# A nanobody against a RidA family protein

A glutamate on a helix of the target, a RidA family protein from Pseudomonadota, faced both positive and negative side chains in the nanobody's third binding loop, CDR3. Around it lay a site made of helical surfaces and an N-terminal loop.

Target sequence: HPSPDVKVQTAKVLEKIDGFLEQAGIDKTRLVSAQVWLADIARDFAGMNEVWDAWVPAGHAPARATVEAKLAAPHLLVEIAVVAAQR

Starting nanobody: EVQLVESGGGLVQPGGSLRLSCAASGFTFRILGIGWFRQAPGQEREFVALIWWGSGNPDYSDSARGRFTISRDNAKNTVYLQMNSLKPEDTGVYFCAAVRIGRDPTKPANFYWGQGTQVTVSS

Predicted structure:
Amino acid sequence: HPSPDVKVQTAKVLEKIDGFLEQAGIDKTRLVSAQVWLADIARDFAGMNEVWDAWVPAGHAPARATVEAKLAAPHLLVEIAVVAAQR
Amino acid sequence: EVQLVESGGGLVQPGGSLRLSCAASGFTFRILGIGWFRQAPGQEREFVALIWWGSGNPDYSDSARGRFTISRDNAKNTVYLQMNSLKPEDTGVYFCAAVRIGRDPTKPANFYWGQGTQVTVSS
Repeated sequence: HPSPDVKVQTAKVLEKIDGFLEQAGIDKTRLVSAQVWLADIARDFAGMNEVWDAWVPAGHAPARATVEAKLAAPHLLVEIAVVAAQR
Repeated sequence: EVQLVESGGGLVQPGGSLRLSCAASGFTFRILGIGWFRQAPGQEREFVALIWWGSGNPDYSDSARGRFTISRDNAKNTVYLQMNSLKPEDTGVYFCAAVRIGRDPTKPANFYWGQGTQVTVSS
């Protein structure tokens, strides 16, 4: 497997978000905001951004805040929550 | 449709070198990464190397690190694996594989696979 670092974990979270959007019938160009929490922002900001920036539709980036926080378990490096407009 | 076409495999003596190529085409979606896996007879496919498509940064297995180099040529949409200091243990079928943005790269089912190219390291 590729190294299980923040890039892998970001991809896993975004896969889940794409699944939720699909179930709701919402295109991801309808995202309006995102909150990103990193366990270690100095170490992981660049790696998280690499995956996030590739995932965001061109010209439709949501407003995003990224902060450091102690996450629910020691192996977790990233959490992401999004808000999407239904119409 | 997605196509990944490997080339550059062959027979080489221990200590030798080979350069594998993977010509990628047919993607209607953005790519998270393209990489190489290998499979010896009777074994599962094992990770060798991946290049993250956004940054161009490489990632290697422990067995590849220091001996193999993954790279890309965006003008030709081609990924390379330069393999140096080859050992008999490196023998196997080498597969090019791609994973789309928004998919977990630790799940083999999320990859698009090439047909493979044989690498044999033998006296």

All structures and changes in binding described here came from computation, not from experiment. Each step made one or two substitutions in the parent, the best nanobody up to that point. Residues belong to the nanobody unless assigned to the target.

## The loops facing the helices

Step 1 put tryptophan in place of Leu32 and aspartate in place of Arg103, and came out far behind in the prediction. Leu32, in CDR1, had rested against target Val51, while Arg103, in CDR3, had grazed target Ala11, Glu15 and Asp18. The variant could not be placed reliably. Either the bulky ring or an acid near other acids could have been responsible.

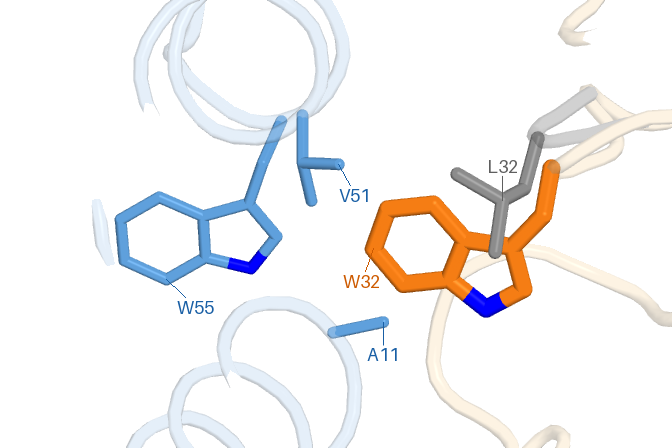
Tryptophan in place of Leu32, with the old side chain gray, the new one orange, and target Ala11, Val51 and Trp55 blue. In every panel, a dashed line is a polar contact in that particular model; the discussion ignores those that don't recur across predictions.

With serine in place of Gly54 and lysine in place of Gly102, step 2 fell far behind the parent. Gly54, in CDR2, had brushed target Glu50, and Gly102, in CDR3, had skimmed target Leu14, Glu15, Asp18 and Trp55. No convincing complex emerged, perhaps because one of the added side chains lacked room.

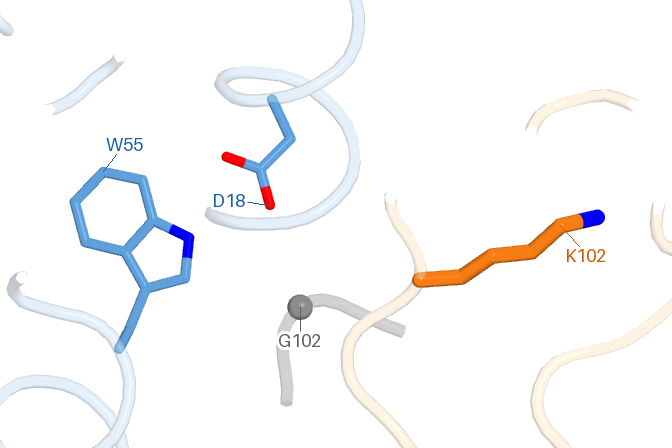
Lysine in place of Gly102, laid onto the parent's pose, with target Asp18 and Trp55.

Step 3, asparagine in place of Lys107, came out far behind. This CDR3 lysine had formed a salt bridge with target Glu15, and without it the binding pose became uncertain. A shorter, neutral amide probably could not replace the charge pair.

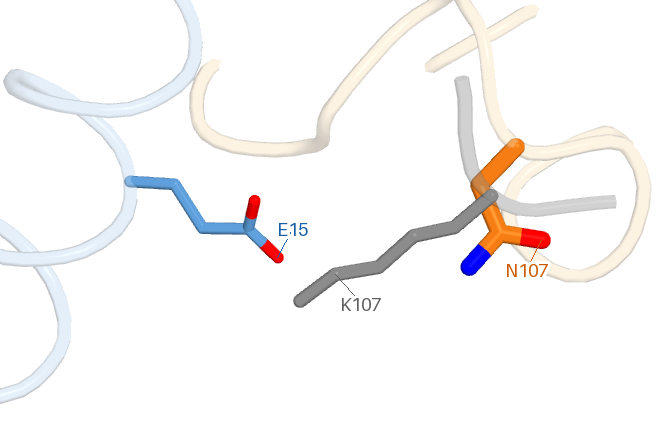
Asparagine in place of Lys107, with target Glu15.

Step 4 combined arginine in place of Gly54 with leucine in place of Gly102, and the prediction put it far behind. The glycines' light contacts with the helices gave way to no dependable pose. Crowding or lost backbone freedom was plausible at either position.

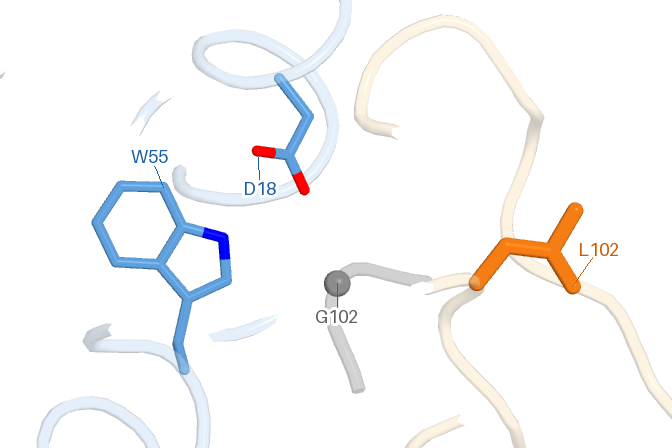
Leucine in place of Gly102, laid onto the parent's pose, with target Asp18 and Trp55.

Valine in place of Ile101 brought step 5 out far ahead in the prediction, and this variant became the parent. Valine kept isoleucine's packing against target Ala54 and Trp55, while Pro105, further along CDR3, gained contact with target Ala11. Trimming one carbon may have let the loop settle closer while preserving its branched, hydrophobic side chain.

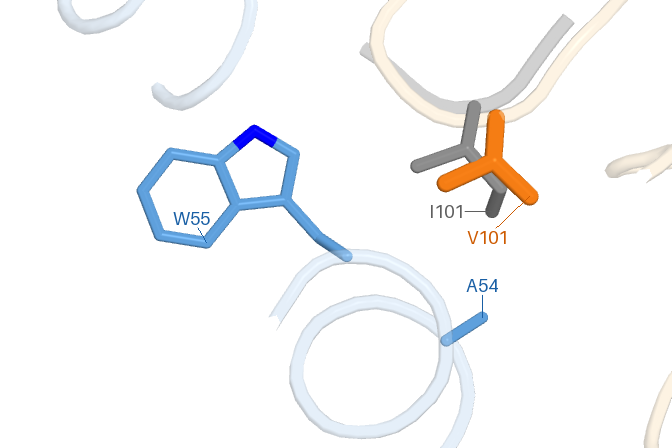
Valine in place of Ile101, with target Ala54 and Trp55.

## Around the target's N-terminal end

Step 6 introduced valine in place of both Leu32 and Thr106, and finished far behind. Leu32 had packed against target Val51; Thr106, in CDR3, had lain against target His1 and hydrogen-bonded to target Lys12. Valine shortened the first side chain and removed the hydroxyl of the second. Either loss could explain why the variant found no trustworthy pose.

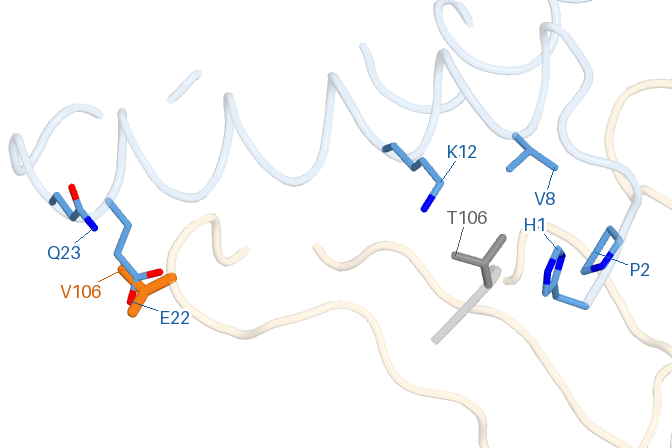
Valine in place of Thr106, laid onto the parent's pose, with target His1, Pro2, Val8, Lys12, Glu22 and Gln23.

In step 7, serine in place of Asn57 came out ahead in the prediction and was carried forward. Old and new residues at this CDR2 position both only grazed target Lys7, so the contacts did not explain the gain.

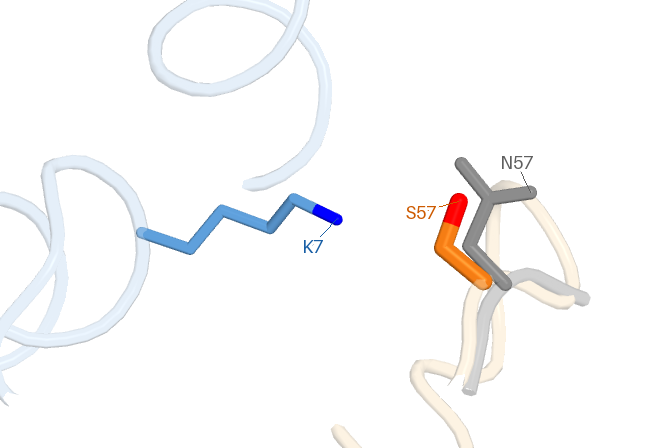
Serine in place of Asn57, with target Lys7.

Glutamate in place of Asp59 left step 8 behind the parent. The CDR2 aspartate had packed against target Pro2 and hydrogen-bonded to target Ser3, including its backbone. Glutamate lost these contacts and brought its negative charge near target Asp5. The extra methylene apparently overshot a fit that depended on length.

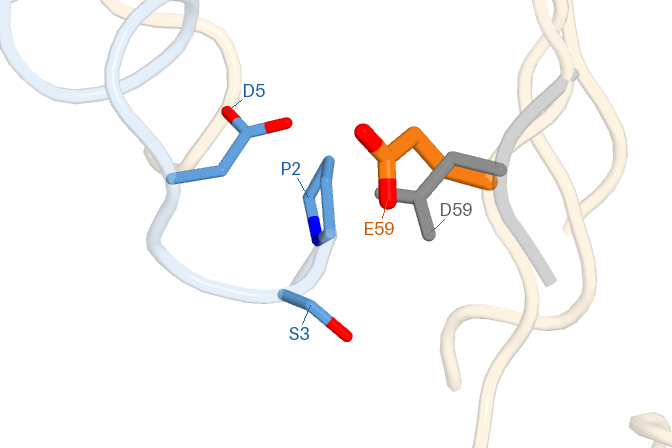
Glutamate in place of Asp59, with target Pro2, Ser3 and Asp5.

Step 9, with histidine in place of Trp52 and tyrosine in place of Arg103, came out far behind. Trp52, in CDR2, had covered target Lys7 and Val8, whereas Arg103 had only brushed target Ala11 and Glu15. The complex was no longer reliably modelled. Losing the broad indole surface was a likely cause, but the substitutions were not separated.

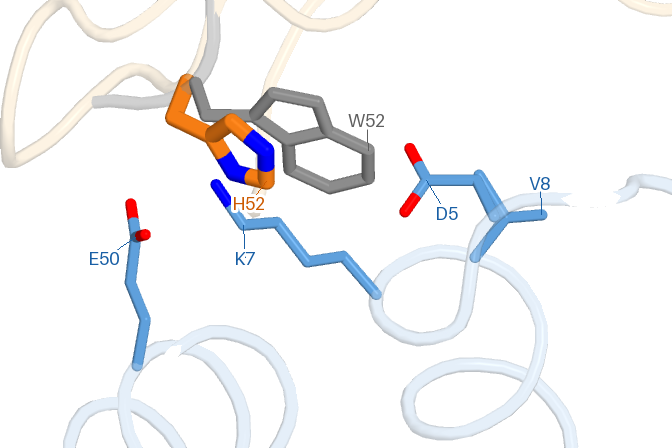
Histidine in place of Trp52, with target Asp5, Lys7, Val8 and Glu50.

## CDR3 and target Glu15

For step 10, valine in place of Asn110, the prediction fell far behind the parent's. Asn110 had hydrogen-bonded to target Glu15, and the variant had no well-defined pose. Valine has no side-chain donor for a carboxylate, which suggested that this polar contact mattered.

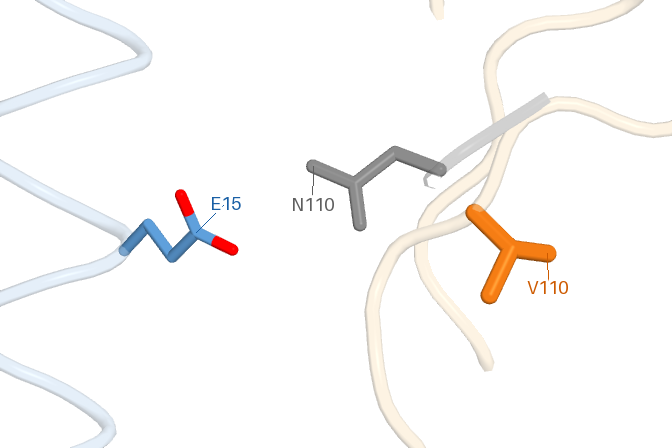
Valine in place of Asn110, laid onto the parent's pose, with target Glu15.

Step 11 put asparagine in place of Gly102 and came out far behind. Glycine had lain lightly against target Glu15, Asp18 and Trp55. The nanobody now adopted a different pose, with the backbone of Asn102 hydrogen-bonded to target Lys28. The original arrangement seemed to tolerate a side chain here poorly, consistent with steps 2 and 4.

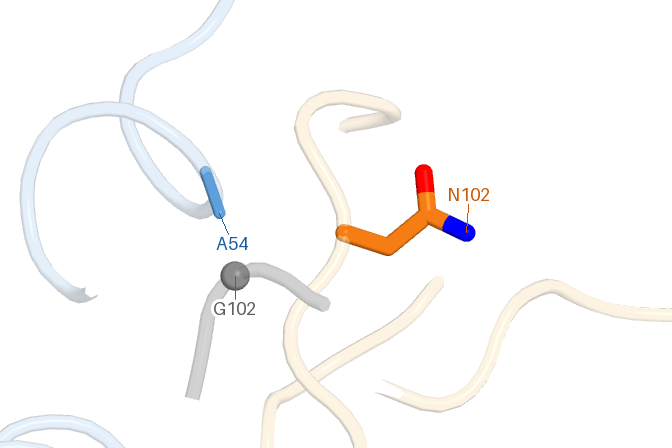
Asparagine in place of Gly102, with the parent laid onto the new pose and target Ala54 drawn.

Isoleucine in place of Asp104 sent step 12 far behind in the prediction. Aspartate had packed against target Lys12, formed a salt bridge with it, and hydrogen-bonded through its own backbone to target Glu15. Although isoleucine removed a like charge near that glutamate, no credible pose remained. The salt bridge probably outweighed the repulsion.

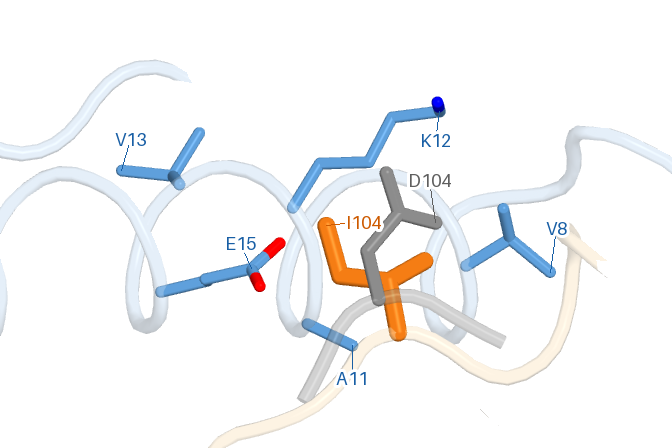
Isoleucine in place of Asp104, laid onto the parent's pose, with target Val8, Ala11, Lys12, Val13 and Glu15.

## The target helix from Glu50 to Trp55

Step 13, aspartate in place of Arg30, came out about level, and the parent was retained. The CDR1 arginine had hydrogen-bonded to the backbone of target Ala54, which aspartate scarcely reached. Elsewhere Arg103 gained a salt bridge with target Glu15, possibly offsetting the loss.

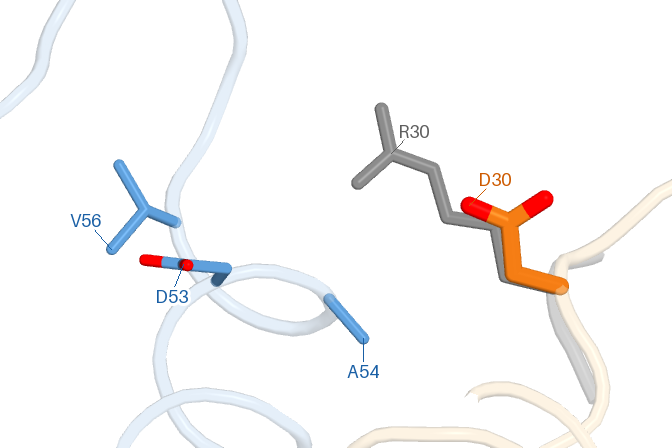
Aspartate in place of Arg30, with target Asp53, Ala54 and Val56.

With tryptophan in place of Arg30, step 14 landed far behind. The hydrogen bond to target Ala54 disappeared, tryptophan found no lasting contact, and Pro105 lost its packing against target Ala11. Since aspartate had given up the same bond without penalty, the bulky ring may have disturbed how the nanobody sat.

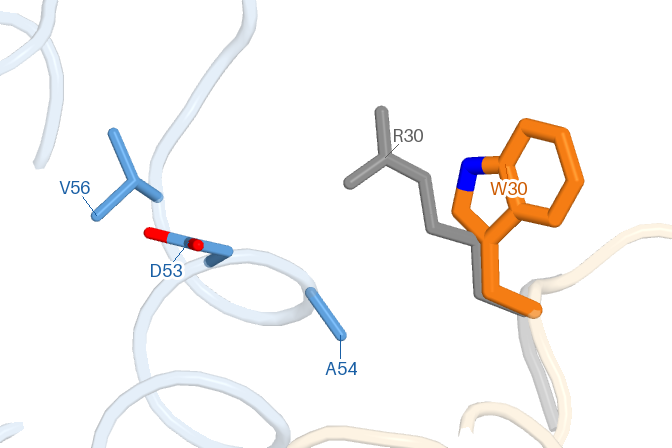
Tryptophan in place of Arg30, with target Asp53, Ala54 and Val56.

Step 15 tried serine in place of Gly54 alone, came out neither ahead nor behind, and was not kept. Serine preserved the backbone hydrogen bond that glycine made to target Glu50 in this parent and added packing against that residue. This tolerance pointed to Lys102 as the likelier problem in step 2, although the parent had since changed.

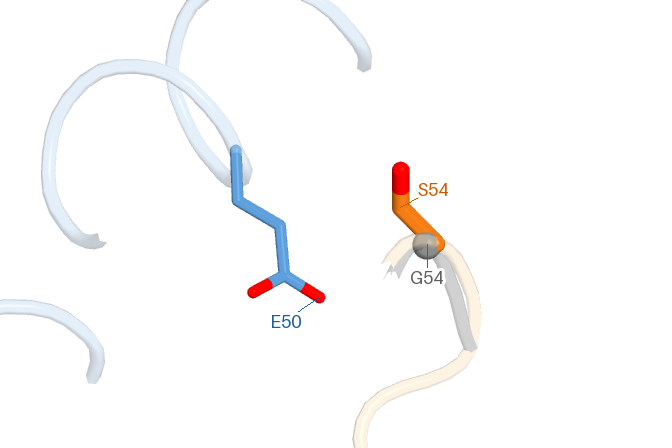
Serine in place of Gly54, with target Glu50.

Methionine in place of Val101 and lysine in place of Arg103 put step 16 far behind in the prediction. Valine had fitted against target Ala54 and Trp55, and arginine had skimmed target Ala11 and Glu15; the variant's placement was uncertain. Because lysine preserved the charge, methionine's length was a reasonable suspect, though it was not tested alone.

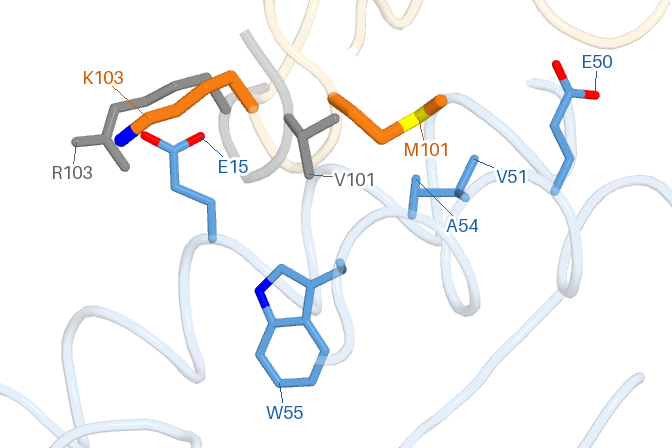
Methionine in place of Val101 and lysine in place of Arg103, with target Glu15, Glu50, Val51, Ala54 and Trp55.

Step 17 paired lysine in place of Arg30 with tyrosine in place of Phe111, came out ahead in the prediction, and was kept. Lysine maintained the hydrogen bond to the backbone of target Ala54. In CDR3, Tyr111 just reached target Pro2, whereas phenylalanine had made no persistent contact. These small differences did not reveal which substitution helped.

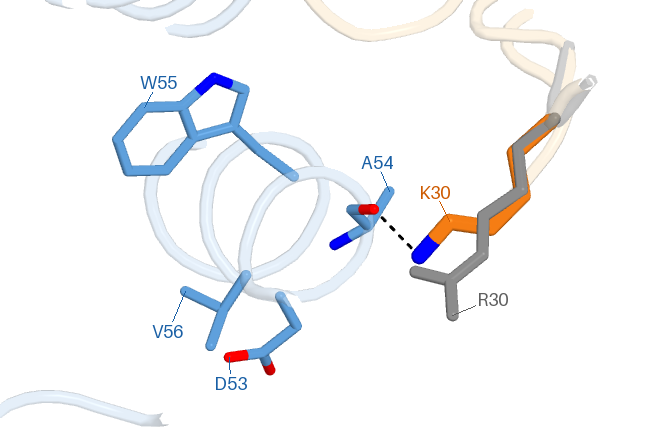
Lysine in place of Arg30, with target Asp53, Ala54, Trp55 and Val56.

## The whole interface

The best design carried Lys30, Ser57, Val101 and Tyr111. It came out far ahead of the start in the prediction, with a confidently modelled interface.

Final nanobody: EVQLVESGGGLVQPGGSLRLSCAASGFTFKILGIGWFRQAPGQEREFVALIWWGSGSPDYSDSARGRFTISRDNAKNTVYLQMNSLKPEDTGVYFCAAVRVGRDPTKPANYYWGQGTQVTVSS

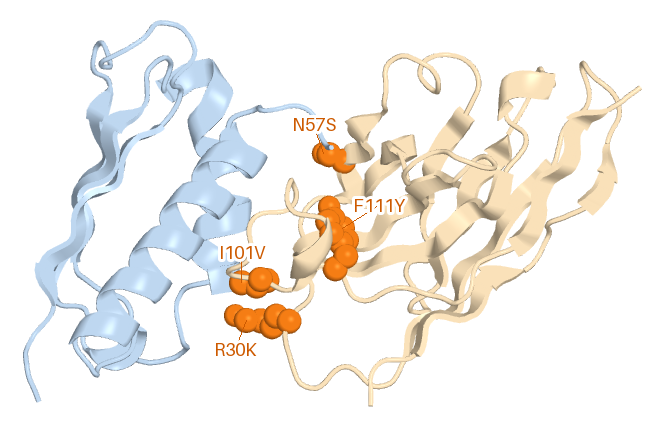
The final complex, with the target pale blue, the nanobody pale orange, and side chains that differ from the start as orange spheres.

The predictions favored a CDR3 that matched the target's charges: Lys107 and Asn110 toward target Glu15, joined by Arg103 in the final model, and Asp104 and Thr106 toward target Lys12. Hydrophobic packing surrounded these contacts, with compact Val101 on target Ala54 and Trp55, Leu32 on target Val51, Trp52 on target Lys7 and Val8, and Pro105 on target Val8 and Ala11. Phe47 and Leu50 met the target's N-terminal loop, where the short acid Asp59 suited target Ser3, while Gly54 and Ser55 hydrogen-bonded to target Glu50.

Elsewhere in the nanobody, the predictions favored glycine at 102 and serine at 57, accepted glycine or serine at 54, and preferred Lys30 and Tyr111 as a pair. They argued against a bulky aromatic at 30, a longer acid at 59, side chains larger than valine at 101, and giving up the charged or polar groups at 104, 107 and 110.